The target is a BolA family transcriptional regulator from Nitrospira: MAGKFLRTDRTSRGGLVITEETLTDYIRKGMPDAAVTVTDRTGTGDHLKVFVISSAFEGKTLLDRHRMIYQALDVPLKDGRIHALELTAKTPEETGKTSD

The starting binder is an antibody Fv with these heavy and light chains: VH: EVQLVQSGAEVKKPGESLKISCKGSGYIFLLNNVGWVRQMPGKGLEWMGMILPMVSHTRYSPSFQGQVTISADKSITTAYLQWSSLKASDTAMYYCARELYEDSDIKLDPWGQGTLVTVSS VL: DIVMTQTPLSSPVTLGQPASISCRSSQSLLGDDGNSYLSWLQQRPGQPPRLLIYKASNRASGVPDRFSGSGAGTDFTLKISRVEAEDVGVYYCMQQMGDTLTFGGGTKVEIK

Predicted structure:
């Protein structure tokens, strides 16, 4: 069965380049508890704002957290599915949003 | 205080190799991309490509793909632009710029001072 | 690629008078988030470019309020409300919607 949202290699001009589900799968290989939100800010599918929540970030510097995410996304970065990536990386406790 | 400092002007002959540098300071080098921009004499600006130093990921404008190599040395917070064989048509000013991703935008800010490359026989 | 067309090529202006520079893109720069991904750069004589305006209308840090940007989609304008001697230089628009960053051809502002 084809992957959800056509895990197809569409060009950025033609639509989706990477789905949120596929991107989340990449991240969860190294951070199984990750909650991932992806915003396609331009509508081209490759200029993304990515918000990752994971306990794997506990005790990690901002630099280390970004390194973990960039390493997880190495394949779609190299094959051009992602052209621009703006990151936010937080622990569950840091979000404060999930509970009052 | 955020600065990009480029290597000095170069005078070269066709067929020679060249590697020019762009050293960043005053910011976290690994969290920001470095872009390279060409300005031919009396002409406008042309984006050549960029590098994300953390994972050494590069992207090139189609016009420059295969014509230059962009690289970085993370240990000295320096990006490079390199030719294996210069042509006279490579005579230009070359700028590096930080590509800062914030506010849902890519900001080219700041820019290096430029490196003038002159290629003539 | 997205072609950026600037007019005029040269804008001679009397000191203290306004200047207006136009930029047109071959494709819409309007993102799904409602922002238009158009920047303006200033290059003074003998200097590197510097960022003036991002997302069509936002002034970068340290840019005087006499500079303003407007427009959306495909048509954009940079205005200088009162040109000062230090405003002499070439102004470029730049887009970041496509696969690459592309620039307009530049508009030279000079004092007449």
């Amino acid at each position: 069965m084809a992957g959800k949202f056509l895990r197809t290699d569409r060009t950025s001009r033609g639509g989706l380049v990477i789905t949120e589900e596929t991107l989340t799968d990449y991240i969860r290989k190294g951070m199984p508890d990750a909650a991932v939100t992806v915003t396609d800010r331009t509508g081209t599918g490759d200029h993304l704002k990515v918000f990752v929540i994971s306990s794997a970030f506990e005790g990690k510097t901002l630099l280390d957290r970004h390194r973990m995410i960039y390493q997880a996304l190495d394949v779609p970065l190299k094959d051009g599915r992602i052209h621009a990536l703006e990151l936010t990386a937080k622990t569950p406790e840091e979000t404060g949003k999930t509970s009052d | 205080e955020v600065q990009l400092v480029q290597s000095g002007a170069e005078v070269k002959k066709p067929g020679e190799s060249l590697k020019i540098s762009c050293k960043g300071s005053g910011y976290i080098f690994l969290l920001n991309n470095v872009g390279w921009v060409r300005q031919m004499p009396g002409k406008g600006l042309e984006w050549m490509g960029m590098i994300l130093p953390m994972v050494s990921h590069t992207r090139y404008s189609p016009s420059f793909q295969g014509q230059v190599t962009i690289s970085a040395d993370k240990s000295i917070t320096t990006a490079y632009l390199q030719w294996s064989s210069l042509k006279a048509s490579d005579t230009a000013m070359y700028y590096c710029a930080r590509e800062l991703y914030e506010d849902s935008d890519i900001k080219l800010d700041p820019w290096g001072q430029g490196t003038l490359v002159t290629v003539s026989s | 690629d997205i072609v950026m067309t600037q007019t005029p090529l040269s804008s001679p202006v009397t000191l203290g008078q306004p200047a207006s520079i136009s930029c047109r893109s071959s494709q819409s720069l309007l993102g799904d988030d409602g922002n238009s991904y158009l920047s303006w750069l200033q290059q003074r004589p003998g200097q590197p470019p510097r960022l003036l305006i991002y997302k069509a209308s936002n002034r970068a840090s340290g840019v005087p309020d006499r500079f303003s940007g407007s427009g959306a989609g495909t048509d954009f304008t940079l205005k200088i409300s009162r040109v000062e001697a230090e405003d002499v230089g070439v102004y470029y628009c730049m887009q970041q919607m496509g696969d690459t960053l592309t620039f307009g051809g530049g508009t030279k502002v000079e004092i007449k």

The site has a helical face, running from target Leu62 to Lys78, which meets the first two heavy-chain binding loops. CDR-H3 lies against a strand at target Ala84 to Glu86, while the light chain covers the target loop from Asp40 to Asp46 and reaches target His83.

Binder residues are labeled heavy or light, and numbering is sequential along each chain. All structures and binding effects here are computed rather than measured, so they may be mistaken.

## Step 1: heavy 57 and 104

When heavy histidine 57 to glutamate and heavy serine 104 to histidine are modeled, the complex is destabilized. In the start, heavy His57 hydrogen-bonds to the backbone of target Leu77, and the backbone of heavy Ser104 bonds to target Arg41 and Glu86. The variant cannot be placed reliably, so the cause is unclear. The start remains the parent sequence, the best so far and the basis for the next change.

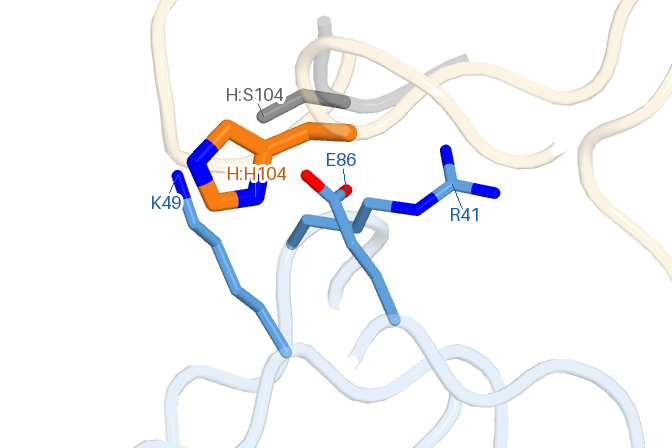
Heavy serine 104 to histidine, laid onto the earlier pose near target Arg41, Lys49 and Glu86, with the old side chain gray, the new one orange and target residues blue. The close-ups each come from a single predicted structure, whose polar contacts are dashed; only those that persist from model to model count as bonds in the text.

## Step 2: heavy 54 and light 32

Carrying heavy methionine 54 to phenylalanine and light aspartate 32 to serine, the modeled complex appears less stable than the parent's. Heavy Met54 nestles against target His66, Arg67 and Tyr70, where a rigid ring may fit less easily. Light Asp32 pairs backbone to backbone with target Arg41. With no dependable structure for the variant, either change could be responsible.

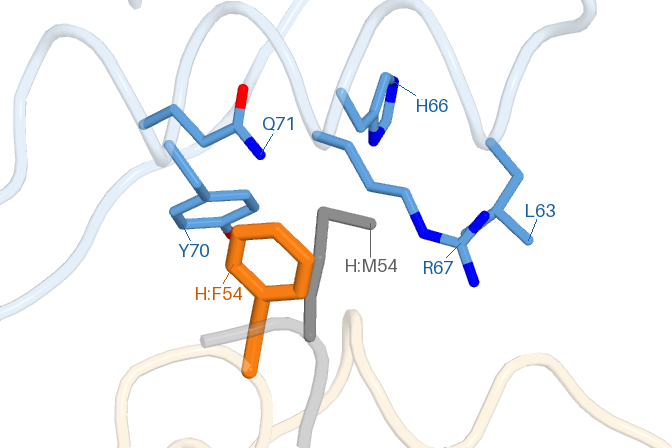
Heavy methionine 54 to phenylalanine, beside target His66, Arg67 and Tyr70.

## Step 3: light 99

The light aspartate 99 to arginine variant is predicted to engage the target far more strongly than the parent sequence. The aspartate, in CDR-L3, holds a negative charge close to target Asp46. Arginine forms a salt bridge there, keeps contact with target His83 and hydrogen-bonds to the backbones of target Leu16 and Gly80. Trading repulsion for attraction probably explains much of the gain, although heavy-chain contacts also shift. This variant becomes the parent sequence.

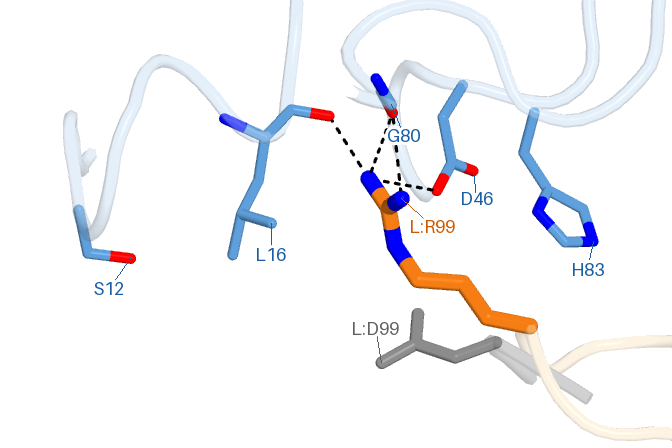
Light aspartate 99 to arginine, among target Leu16, Asp46, Gly80 and His83.

## Step 4: light 32 and 99

Changing light aspartate 32 to serine and light arginine 99 to glycine appears to compromise predicted binding severely. The variant's position on the target is uncertain, but glycine has no side chain to replace the arginine's salt bridge. That is a plausible cause, though the serine may contribute.

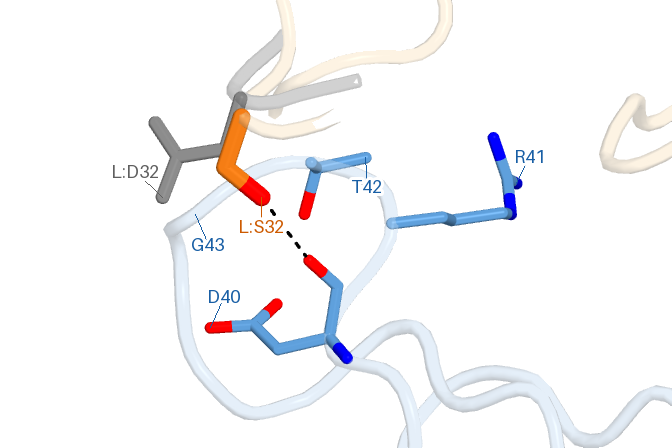
Light aspartate 32 to serine, by target Asp40 to Gly43.

## Step 5: heavy 101 and light 32

Heavy tyrosine 101 to isoleucine, with light aspartate 32 to leucine, seems to help binding in the model. Heavy Ile101 rests on target Ala84 and Leu85, as the tyrosine does. In CDR-L1, light Leu32 keeps the backbone hydrogen bonds to target Arg41 and Thr42 while removing a negative charge near target Asp40. Relieved repulsion may matter, but the two contributions cannot be separated. Both changes are carried forward.

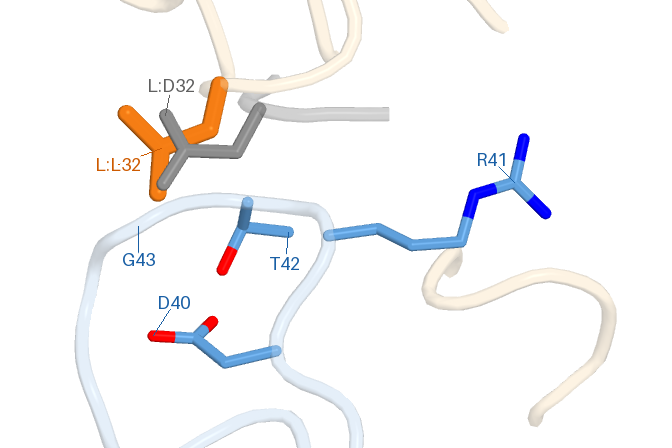
Light aspartate 32 to leucine, by target Asp40 to Gly43.

## Step 6: heavy 52 and light 33

The variant with heavy leucine 52 to isoleucine and light aspartate 33 to tyrosine gains predicted affinity. Heavy Leu52 only grazes target Leu77 in the parent, whereas isoleucine sits against target Tyr70. Light Tyr33 still lies against target Arg41, but gives up the aspartate's salt bridge and backbone hydrogen bond. Better packing may outweigh those losses, though neither change is tested alone. Both join the parent sequence.

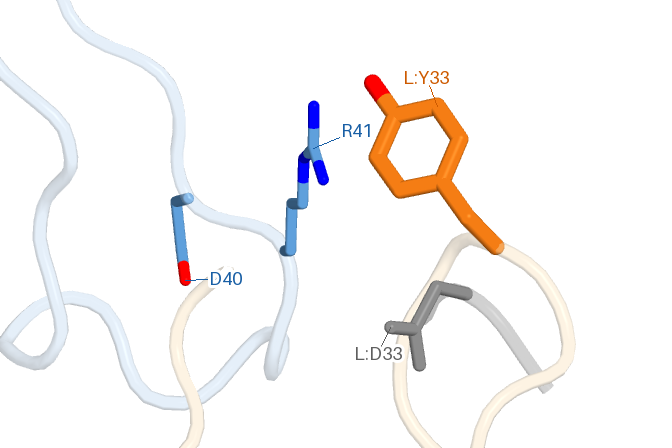
Light aspartate 33 to tyrosine, next to target Asp40 and Arg41.

## Step 7: heavy 54 and 101

Modeling heavy methionine 54 to isoleucine with heavy isoleucine 101 to methionine destabilizes the complex. Heavy Ile54 touches the same three helical residues as the methionine. Heavy Met101, however, leaves target Ala84, Leu85 and Glu86 for target Tyr70. Uncovering the strand may be the cost, though branching at heavy 54 could also matter.

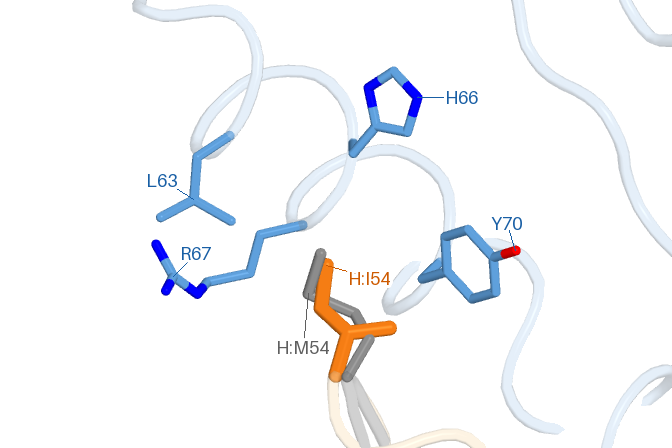
Heavy methionine 54 to isoleucine, beside target His66, Arg67 and Tyr70.

## Step 8: heavy 59 and 102

With heavy arginine 59 to phenylalanine and heavy glutamate 102 to valine, the computed complex appears less stable than the parent's. Heavy Arg59, in CDR-H2, hydrogen-bonds to the backbones of target Leu77, Ile82 and His83. Phenylalanine still leans on target His83 but cannot donate those bonds. Heavy 102 hardly reaches target Glu86 in either form, making the lost arginine the likelier cause.

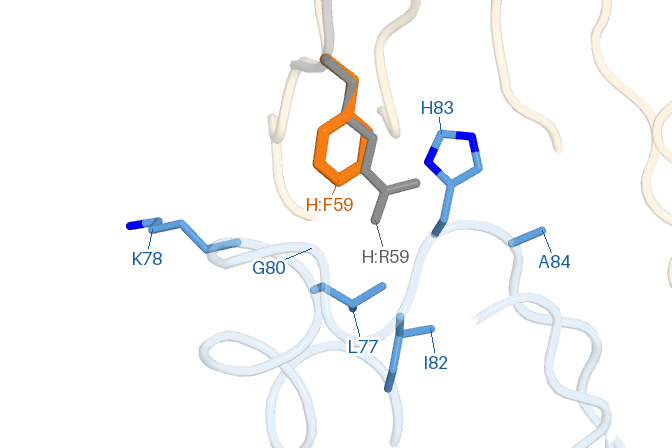
Heavy arginine 59 to phenylalanine, near target Leu77, Ile82 and His83.

## Step 9: heavy 59 and 104

The variant pairing heavy arginine 59 to phenylalanine with heavy serine 104 to arginine is predicted to engage the target far less strongly than the parent. Heavy 59 again loses its hydrogen bonds. Heavy Arg104 keeps the serine's contacts but brings a positive charge close to target Lys49. That repulsion may be why the drop is larger than in step 8.

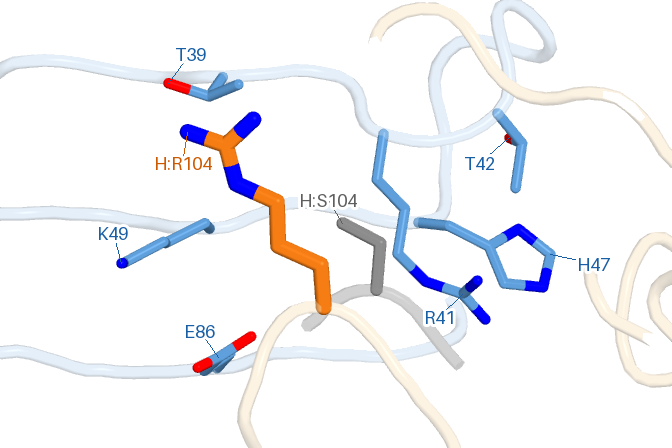
Heavy serine 104 to arginine, near target Arg41, Lys49 and Glu86.

## Step 10: heavy 59

In the model, heavy arginine 59 to serine appears to compromise binding. Serine loses the arginine's bonds to the target backbone and only brushes target His83. Contacts loosen elsewhere too, including heavy Ile101 on target Leu85. This single change isolates the arginine's value, which probably comes from carrying hydrogen-bond donors on a long side chain.

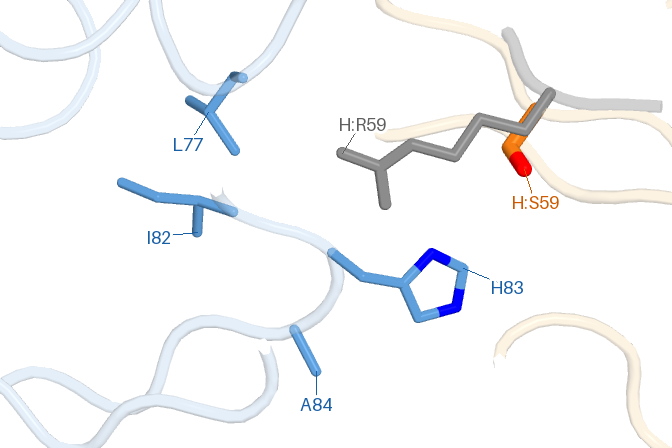
Heavy arginine 59 to serine, near target Leu77, Ile82 and His83.

## Step 11: heavy 104 and light 99

Heavy serine 104 to glutamine, with light arginine 99 to asparagine, seems to hurt predicted binding. Heavy Gln104 stays in contact with target Arg41 and Glu86. Light Asn99 keeps only its backbone bond to target His83, which suggests that a short, neutral side chain cannot stand in for arginine beside target Asp46.

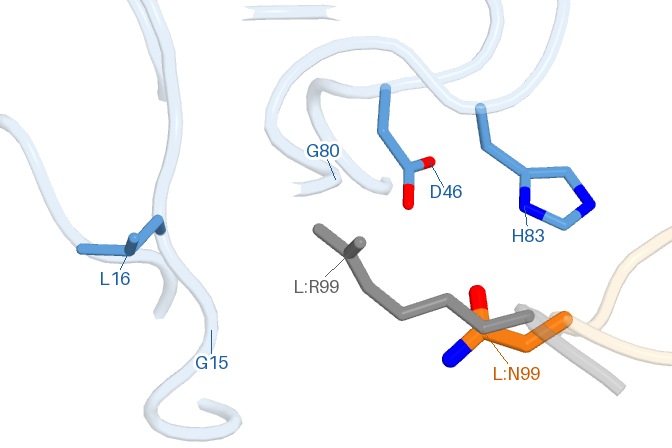
Light arginine 99 to asparagine, among target Leu16, Asp46, Gly80 and His83.

## Step 12: heavy 57 and light 99

The variant with heavy histidine 57 to tryptophan and light arginine 99 to tryptophan loses predicted affinity. Heavy Trp57 trades the bond to target Leu77's backbone for one to target Asp74 and spreads along the helix. Light Trp99 touches target Arg7, Gly80 and His83, but has no salt bridge. The new packing apparently does not repay the lost polar contacts.

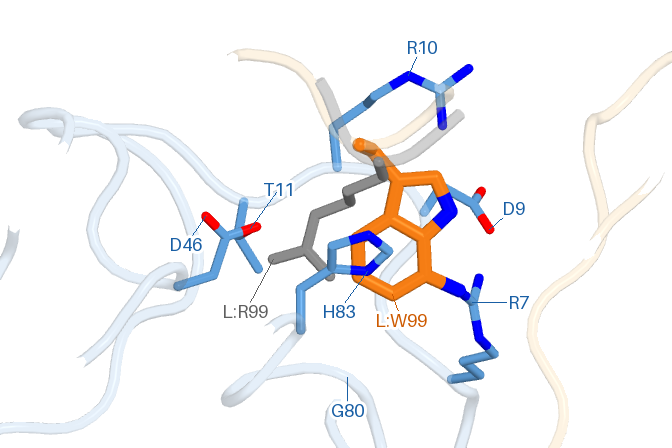
Light arginine 99 to tryptophan, among target Arg7, Asp46, Gly80 and His83.

## Step 13: heavy 104 and light 28

When heavy serine 104 to glutamate and light serine 28 to lysine are modeled, the stability of the complex is essentially unaffected. Heavy Glu104 adds a salt bridge with target Lys49, while light 28 makes no lasting contact in either form. The contacts do not explain why the bridge brings no net gain. The parent sequence stays as it is.

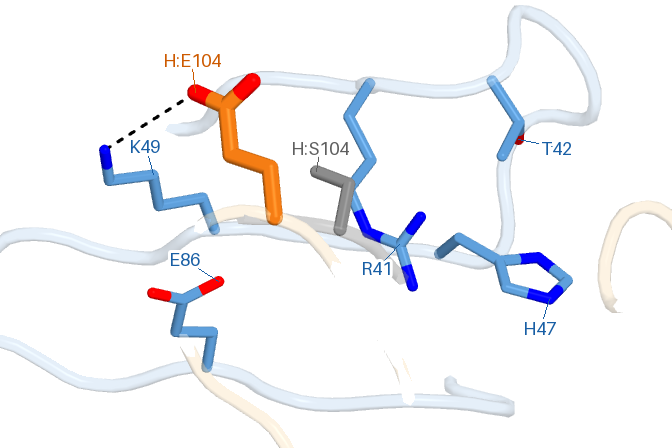
Heavy serine 104 to glutamate, near target Arg41, Lys49 and Glu86.

## Step 14: heavy 101 and 106

Carrying heavy isoleucine 101 to tyrosine and heavy isoleucine 106 to leucine, the modeled complex appears less stable than the parent's. Heavy Tyr101 touches target Ala84 and Glu86 but misses Leu85. Heavy Leu106 leaves target Ala84 and only skims target Arg41. Both changes thin the packing on the strand, so either may contribute.

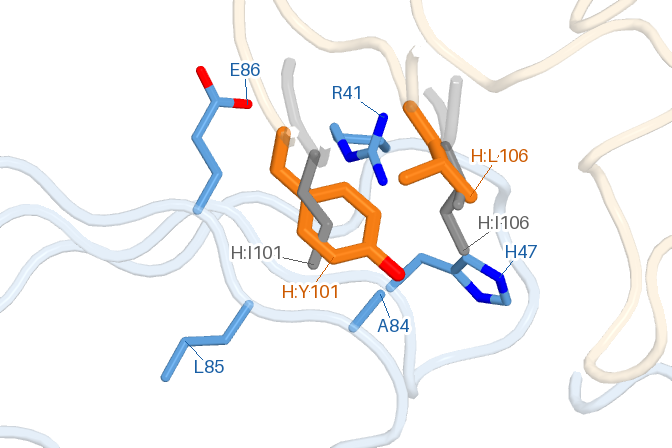
Heavy isoleucine 101 to tyrosine and heavy isoleucine 106 to leucine, with target Arg41, Ala84, Leu85 and Glu86.

## Step 15: heavy 54 and light 97

With heavy methionine 54 to phenylalanine and light methionine 97 to glycine, the binder is predicted to engage the target far less strongly than the parent. Heavy Met54 lies on the helix, and light Met97 covers target Thr42 and Thr44. Disturbing both patches could explain the large loss, but no trustworthy structure emerges to show it.

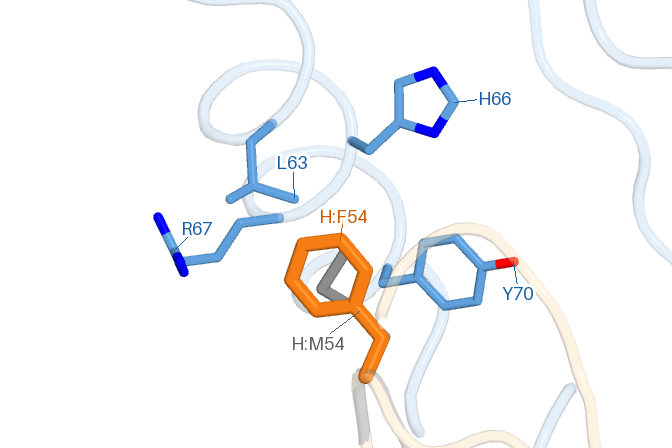
Heavy methionine 54 to phenylalanine, beside target Leu63, His66, Arg67 and Tyr70.

## Step 16: heavy 106 and light 99

Changing heavy isoleucine 106 to threonine and light arginine 99 to glycine appears to compromise computed binding. Heavy Thr106 exchanges packing on target Ala84 for a hydrogen bond to target Arg41. Light Gly99 loses the arginine's network and scarcely meets target His83. Every variant that removes this arginine fares worse, although each carries a second change.

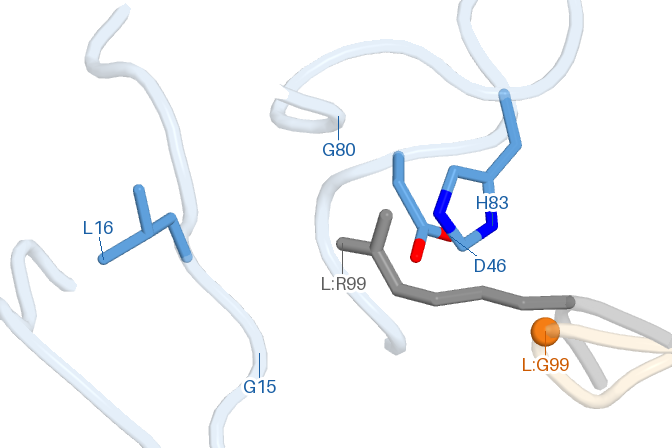
Light arginine 99 to glycine, among target Leu16, Asp46, Gly80 and His83.

## What the target wants

The best design is the one from step 6, predicted to bind far better than the start. It carries heavy Ile52 and Ile101 with light Leu32, Tyr33 and Arg99: VH: EVQLVQSGAEVKKPGESLKISCKGSGYIFLLNNVGWVRQMPGKGLEWMGMIIPMVSHTRYSPSFQGQVTISADKSITTAYLQWSSLKASDTAMYYCARELIEDSDIKLDPWGQGTLVTVSS VL: DIVMTQTPLSSPVTLGQPASISCRSSQSLLGLYGNSYLSWLQQRPGQPPRLLIYKASNRASGVPDRFSGSGAGTDFTLKISRVEAEDVGVYYCMQQMGRTLTFGGGTKVEIK

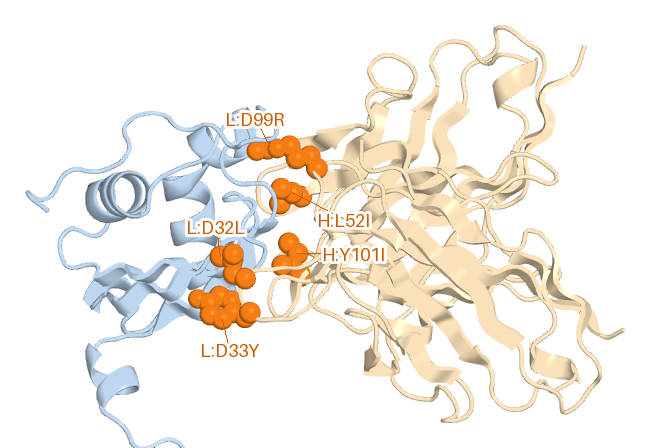
The whole final complex, with the target pale blue, the binder pale orange and side chains that differ from the start as orange spheres.

The predictions most clearly favor two arginines, each supported by a single change. Light Arg99 pairs with target Asp46 and reaches nearby backbone, while heavy Arg59 bonds to the backbones of target Leu77, Ile82 and His83. Variants with small or aromatic replacements at either position all fare worse.

The remaining preferences come from paired changes and are less certain. The models favor heavy Ile52 and Met54 on the helix around target Tyr70, heavy His57 by target Leu77, and heavy Ile101 and Ile106 on the strand at target Ala84. Along the target loop they favor the sizable, uncharged side chains of light Leu32, Tyr33 and Met97. Heavy 104 bonds through its backbone and accepts serine or glutamate.

They argue against acidic side chains facing target Asp46 and perhaps Asp40, a positive charge beside target Lys49, phenylalanine at heavy 54, and changes that pull CDR-H3 side chains off the strand.